# Tuning a minibinder against flagellar FliJ

The target is the flagellar protein FliJ from Burkholderiaceae: MKKRQQFETARAIAALRQLQLERARMDTLRVAQAYDSSVAHEQSLQSNLDAHLDGWRDAMQASGGLSPSLAANWSGAAGSIRAACVDARQCTQNAADQLEQQRAAMARHEQQAEHARNAVGRAKRQFERHCDEQRASRIEDMYLSQENRA

The starting design is a 68-residue minibinder: MRKEEIIEELVYAFKTGDDEFVRKLRKYSRYMSSDDSYFLIQAVAAYAEARANGASAEEFREYLRRLM

This is the structural model for those sequences.
Amino acid sequence: MKKRQQFETARAIAALRQLQLERARMDTLRVAQAYDSSVAHEQSLQSNLDAHLDGWRDAMQASGGLSPSLAANWSGAAGSIRAACVDARQCTQNAADQLEQQRAAMARHEQQAEHARNAVGRAKRQFERHCDEQRASRIEDMYLSQENRA
Amino acid sequence: MRKEEIIEELVYAFKTGDDEFVRKLRKYSRYMSSDDSYFLIQAVAAYAEARANGASAEEFREYLRRLM
């Protein structure tokens, strides 16, 4: 009776830990996808800035009436794109931190699920041994009862 | 390329005039990386503003040093 309850309890705990691990795996995937999206956004903004600066350099090489005022017309957009790059870099750093924290959480859930699974194995062997001992005792009792009838 | 050297050449161009400043822009823009180009485009905006406000060469130099 008590060994059966211990086995059933160990199985219930292991099932719970496995569900917790599967949730942690899904959360890790979600956070990793958010990080990847943030990196892609940051790279797109950097490409926009690079393209804007390339256009400016091409304009500086073009023949014709270039003045400092005309060359300066490019600076407003460059500043705006650069500010967006700085903000995106910070967002990527924040997402990277969240991913690191989530990976650590998932590792803890993996360890807990492994421990619970090992505990099920031990409890199962103890329950099976208990059942074998009770069956052997009942067989012996039956044999002794038959001997005494005679 | 060191930013201090660029600043001093741009200050010299400021003392000389717009034609010299444009020549320096074309020189540097040909060879600069994108990161250094951002500094240069902001320096051009500073030049245009300093000219519009009648700033001295020393005021322009200080403005450029704040961009670093």

The binder lays its helices 2 and 3 against two target helices and the loop between them. On the target, this site combines nonpolar residues such as L53, W56, M60, L66, P68 and W74 with polar ones such as R57, Q61 and R82.

Every structure and effect here comes from comparing computed models, and nothing is measured. Each mutant is built on, and judged against, the best design so far, called the working design.

## Facing the target's loop and its neighbours

Problem: Do L40F and V44F together leave the binder's predicted affinity intact?

Solution: No, predicted affinity drops. In helix 3, L40 rests on target W56, and V44 on target A71 and A72. The mutant has no reliable pose, perhaps because these spaces cannot take two aromatic rings.

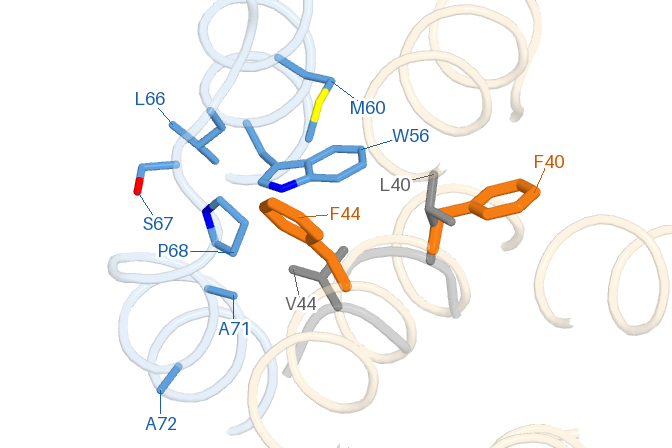
L40F and V44F near target W56, A71 and A72, with old side chains gray, new ones orange and target residues blue. The close-ups each come from a single predicted structure, whose polar contacts are dashed; the text counts only contacts that most of the models share.

Problem: Sort V22E into one of three bins: predicted stronger binder, weaker binder, or no change.

Solution: Much weaker, by prediction. V22 in helix 2 lies against target L66, S67 and P68. With glutamate the model finds no convincing placement, plausibly because burying a charge against this largely nonpolar patch is costly.

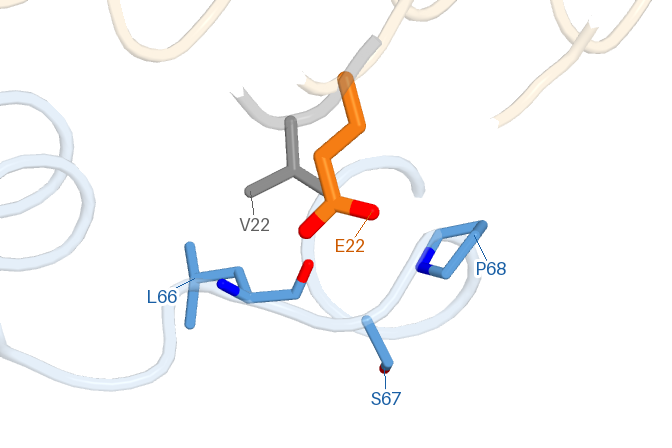
V22E beside target L66, S67 and P68.

Problem: True or false: A48F would cost the binder some of its predicted binding.

Solution: False; it gains predicted binding. A48 in helix 3 only grazes target A72, whereas phenylalanine reaches L66, P68 and A71, apparently filling vacant nonpolar space. Binder Q42 also gains a hydrogen bond to target S75, while binder D18 and F21 lose their contact with P68, and V22 with L66. A48F joins the working design.

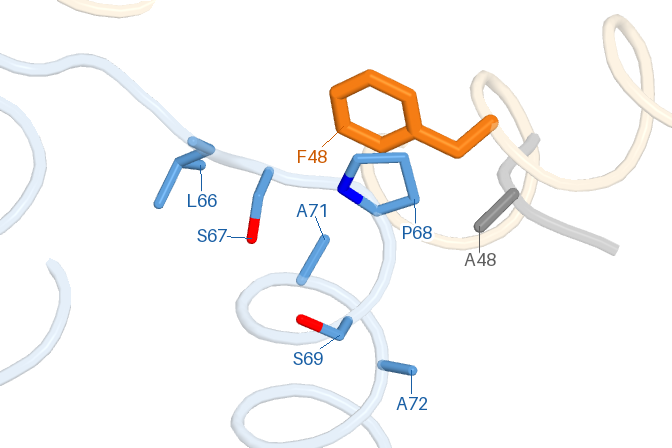
A48F among target L66, P68, A71 and A72.

## Along the flanks of the site

Problem: Is S34R likely to strengthen binding in the model?

Solution: No, it is predicted to weaken it. S34 in helix 3 sits lightly by target D50, L53 and R57. Arginine packs against L49 and forms a salt bridge with D50, but binder I41 loses target W74 and other hydrogen bonds rearrange. A long side chain here may unsettle the rest of the interface.

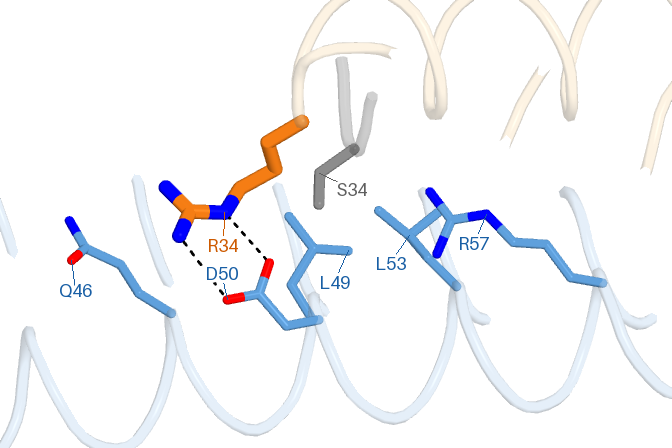
S34R near target L49, D50, L53 and R57.

Problem: Does predicted affinity survive Y38D, A45M and F48L together?

Solution: No, it is predicted to fall sharply, and no dependable pose remains. Y38 covers target L53, A78, G79 and R82, A45 meets A71, and F48 lies on the loop. Losing two rings and crowding a small position could each hurt, but their effects cannot be separated.

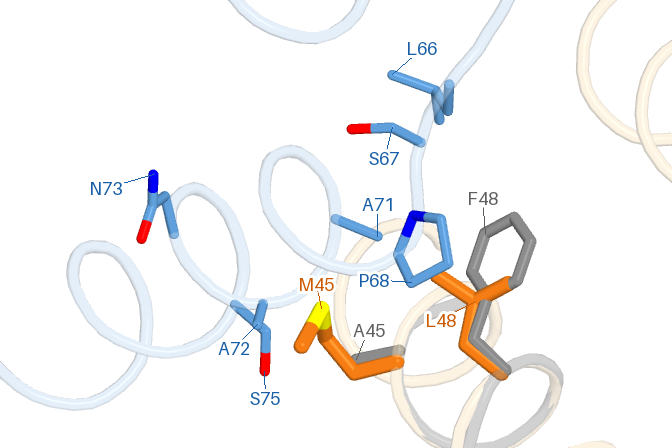
F48L and A45M, overlaid on the earlier pose, near target L66, P68 and A71.

Problem: Where does R30T belong: predicted stronger, weaker, or unchanged?

Solution: Far weaker in the model, with no trustworthy pose. R30 in helix 2 only brushes target Q61 in the working design, so its contacts do not explain the loss.

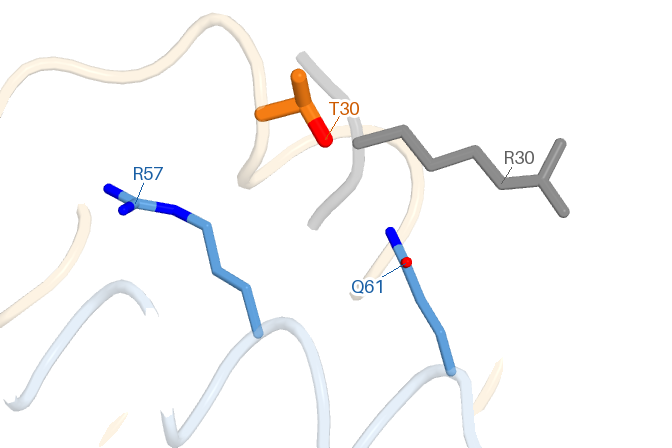
R30T beside target R57 and Q61.

Problem: True or false: S34I would cost predicted binding.

Solution: True, a great deal of predicted binding is lost. Isoleucine adds packing against target L53, but binder S37 loses both that residue and its hydrogen bond to target R57. As with arginine, extra bulk at 34 seems to cost more than it adds.

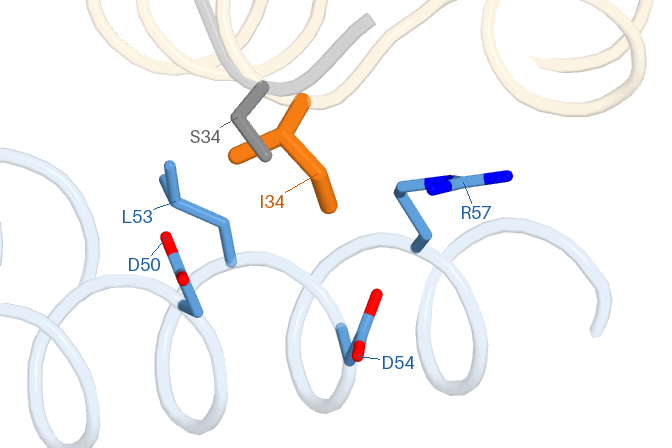
S34I near target D50, L53 and R57.

## The middle of helix 3 and its surroundings

Problem: Is L40I likely to improve modelled binding?

Solution: No, it is predicted to weaken it greatly. Leucine leans on target W56, while isoleucine holds no consistent target contact. The binder shifts, and its I41 leaves target A78. The two side chains are isomers, so shape probably matters, with isoleucine branching closer to the backbone.

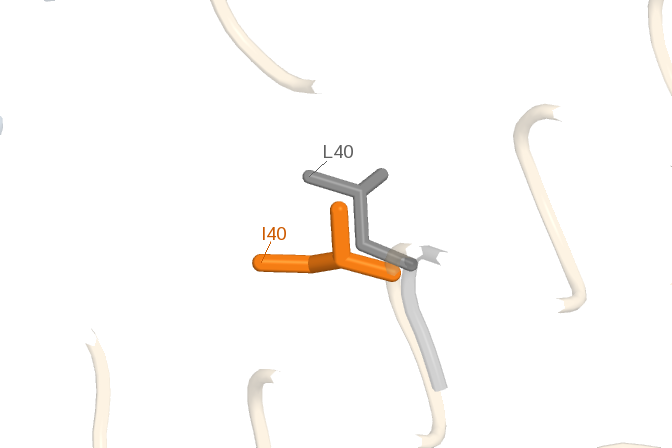
L40I, with the old binder overlaid on the new pose and no target residue near enough to draw.

Problem: Does Q42F leave predicted affinity intact?

Solution: No, predicted affinity drops steeply. Q42 hydrogen-bonds to the side chain and backbone of target S75. A phenyl ring cannot replace those bonds, which may be why the mutant finds no settled pose.

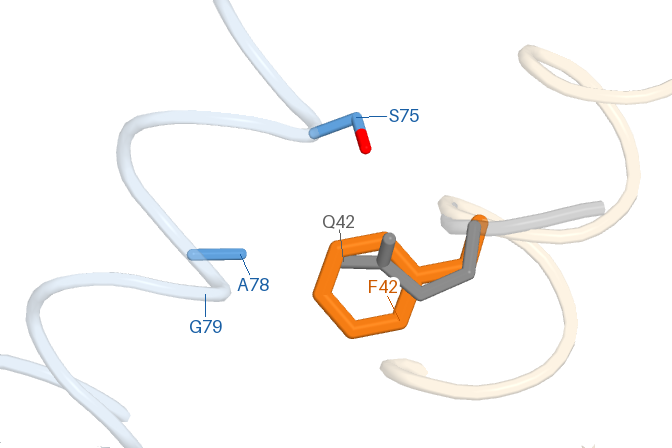
Q42F, overlaid on the earlier pose, near target S75, A78 and G79.

Problem: Sort the combination of R26I, S37R and L40M: predicted stronger, weaker, or unchanged.

Solution: Weaker, as modelled. I26 extends the packing at 26 from target M60 to W56 and R57, and M40 keeps W56. R37 forms salt bridges with target D50 and D54, but trades serine's hydrogen bond to R57 for a close approach of like charges. Binder S29 and Q42 also lose hydrogen bonds. Repulsion may contribute, though no mutation is tested alone.

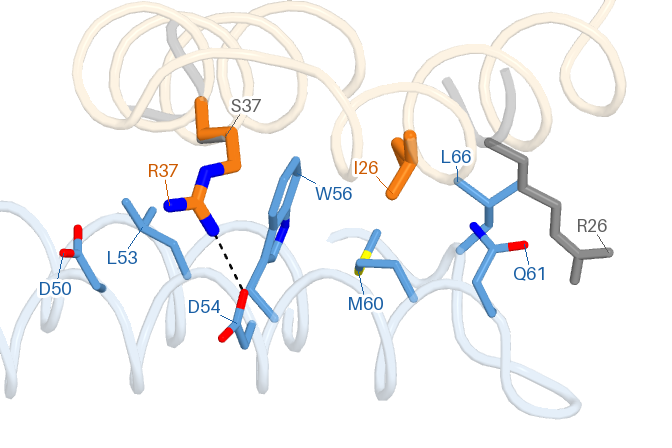
R26I and S37R near target D50, D54, W56 and M60, with the old binder overlaid on the new pose.

Problem: True or false: I41R would reduce predicted binding.

Solution: True, the predicted loss is large. I41 nestles among target W56, W74, S75 and A78. Arginine, which yields no reliable pose, is probably too long and too polar for that pocket.

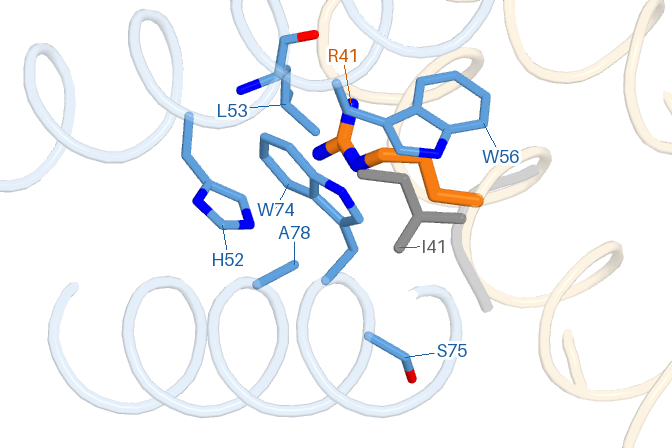
I41R, overlaid on the earlier pose, among target W56, W74, S75 and A78.

Problem: Are S34F and L40F together likely to strengthen computed binding?

Solution: No, predicted binding is far weaker, and the model cannot place the binder with confidence. Rings replace the small serine near target D50 and the leucine on W56. Either could be responsible, since both positions also fare badly with other single mutations.

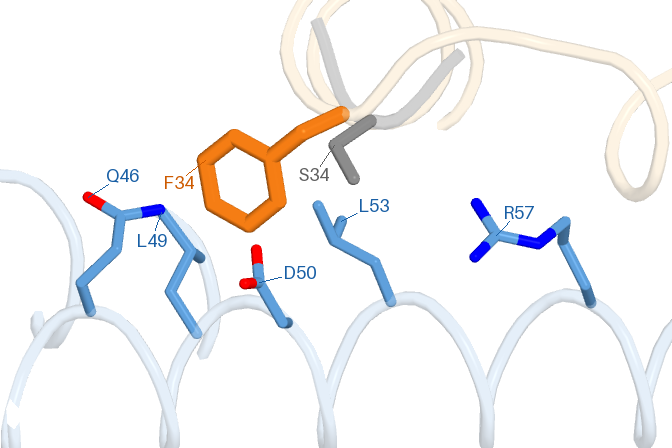
S34F, overlaid on the earlier pose, near target D50, L53 and R57.

Problem: Does I41W preserve predicted affinity?

Solution: No, predicted affinity plunges, and no convincing pose emerges. Tryptophan is largely nonpolar, yet it fares badly as arginine does. The space beside target W56 and W74 seems to limit size.

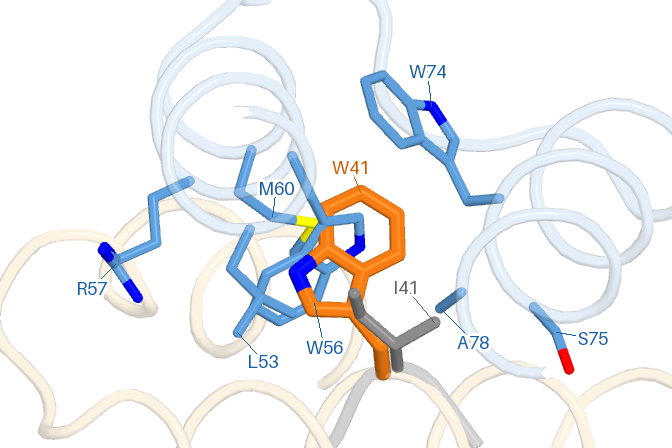
I41W, overlaid on the earlier pose, near target W56, W74, S75 and A78.

## Both helices around target W56

Problem: Which bin fits S29V with I41V: predicted stronger, weaker, or unchanged?

Solution: Stronger, by prediction. S29 in helix 2 touches target W56 and hydrogen-bonds to Q61; valine gives up that bond but packs against W56, R57, M60 and Q61. The smaller V41 keeps W56 and W74, exchanging S75 and A78 for L53. The pair may seat the helices more snugly, though neither earns the credit alone. Both enter the working design.

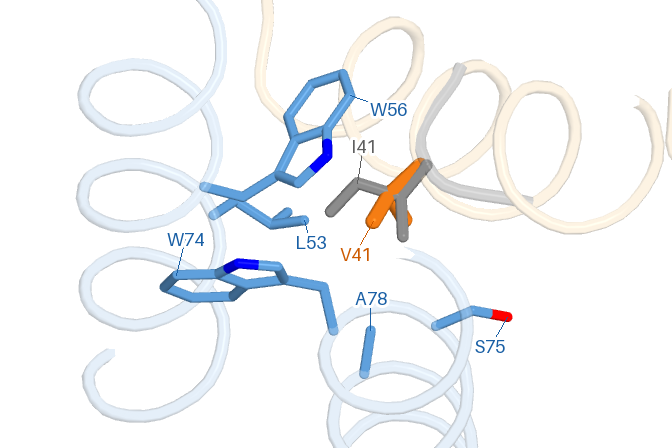
I41V among target L53, W56, W74, S75 and A78.

Problem: True or false: V44A with A45G would cost predicted binding.

Solution: False; predicted binding stays about the same. V44 by now only skims the target, and alanine there rests on W56. Glycine at 45 loosens the contact with target A71. Gains and losses elsewhere seem to balance, and the working design is unchanged.

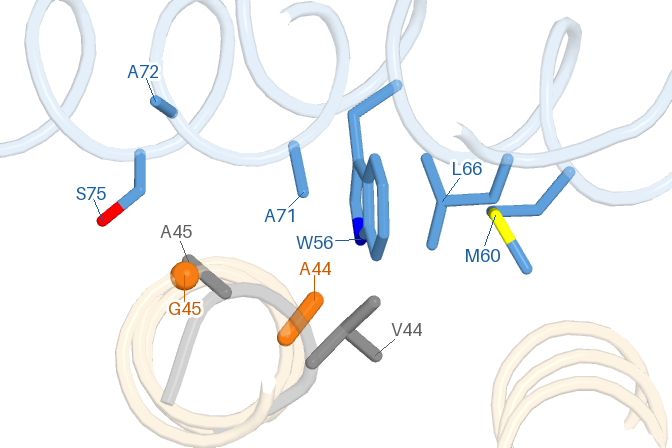
V44A and A45G near target W56, A71 and S75.

Problem: Are M32A, S37L and V44A together likely to strengthen modelled binding?

Solution: Yes, predicted binding improves. L37 gives up serine's hydrogen bond to target R57 but packs against L53, W56 and R57, a surface well suited to leucine. In the binder's loop, M32 hardly meets R57, whereas A32 hydrogen-bonds to it through the backbone. A44 remains at the margin, and binder D35 loses its salt bridge with target R82. The individual shares are unknown, and all three mutations are carried forward.

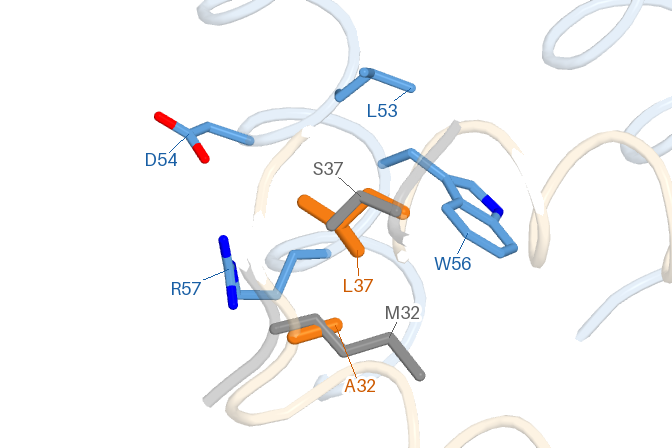
S37L and M32A near target L53, W56 and R57.

Problem: Do L37V and A44E leave predicted affinity intact?

Solution: No, predicted affinity falls a long way, leaving no dependable pose. Valine shortens the side chain that spans target L53, W56 and R57, and glutamate brings a charge near W56, L66 and A71. Either or both may be at fault.

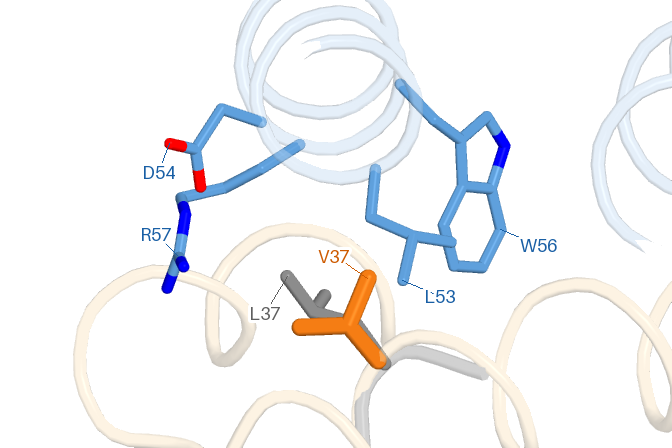
L37V, overlaid on the earlier pose, near target L53, W56 and R57.

Problem: Sort R26M, V29Y and R30L together: predicted stronger, weaker, or unchanged.

Solution: Weaker in the model. L30 broadens its packing from target Q61 to include R57 and M60. However, M26 touches W56 in place of arginine's hydrogen bonds to M60 and Q61, and Y29 loses all of valine's lasting contacts. Binder L25 and L40 also leave W56, so the central packing appears disrupted. The working design stands.

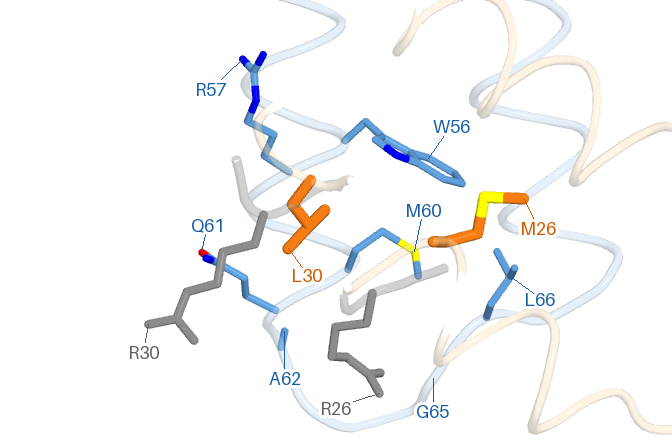
R30L and R26M near target W56, R57, M60 and Q61.

## What the target wants

The best design carries S29V, M32A, S37L, I41V, V44A and A48F. Its interface is modelled with confidence, and its predicted binding is far better than the starting design's.

Its sequence is: MRKEEIIEELVYAFKTGDDEFVRKLRKYVRYASSDDLYFLVQAAAAYFEARANGASAEEFREYLRRLM

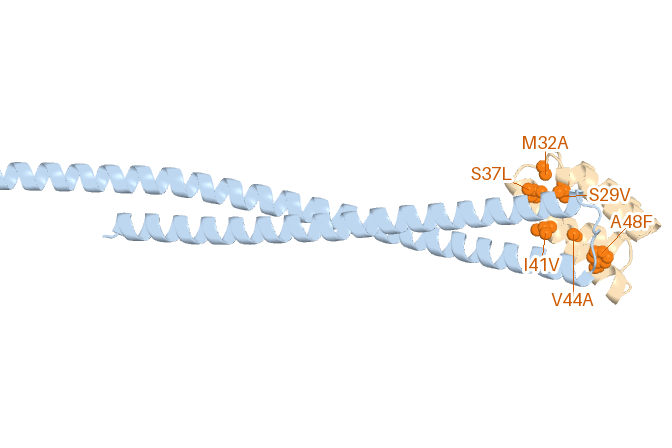
The final complex, with the target pale blue, the binder pale orange and side chains that differ from the start as orange spheres.

The predictions favor closely fitted aliphatic side chains around target W56, supplied by binder L25, V29, L37, L40 and V41. Aromatic rings fit at the edges, with F48 on target L66, P68 and A71, and Y38 over A78, G79 and R82. They also favor a small S34 by target D50, small residues at 44 and 45, and keeping R26, R30 and Q42. Some of these preferences rest only on combined mutations.

The models argue against a negative charge at 22, large side chains at 34 or 41, and even the modest swap to isoleucine at 40. New salt bridges to target D50 are not enough to improve predicted binding, which seems to depend more on preserving the nonpolar fit.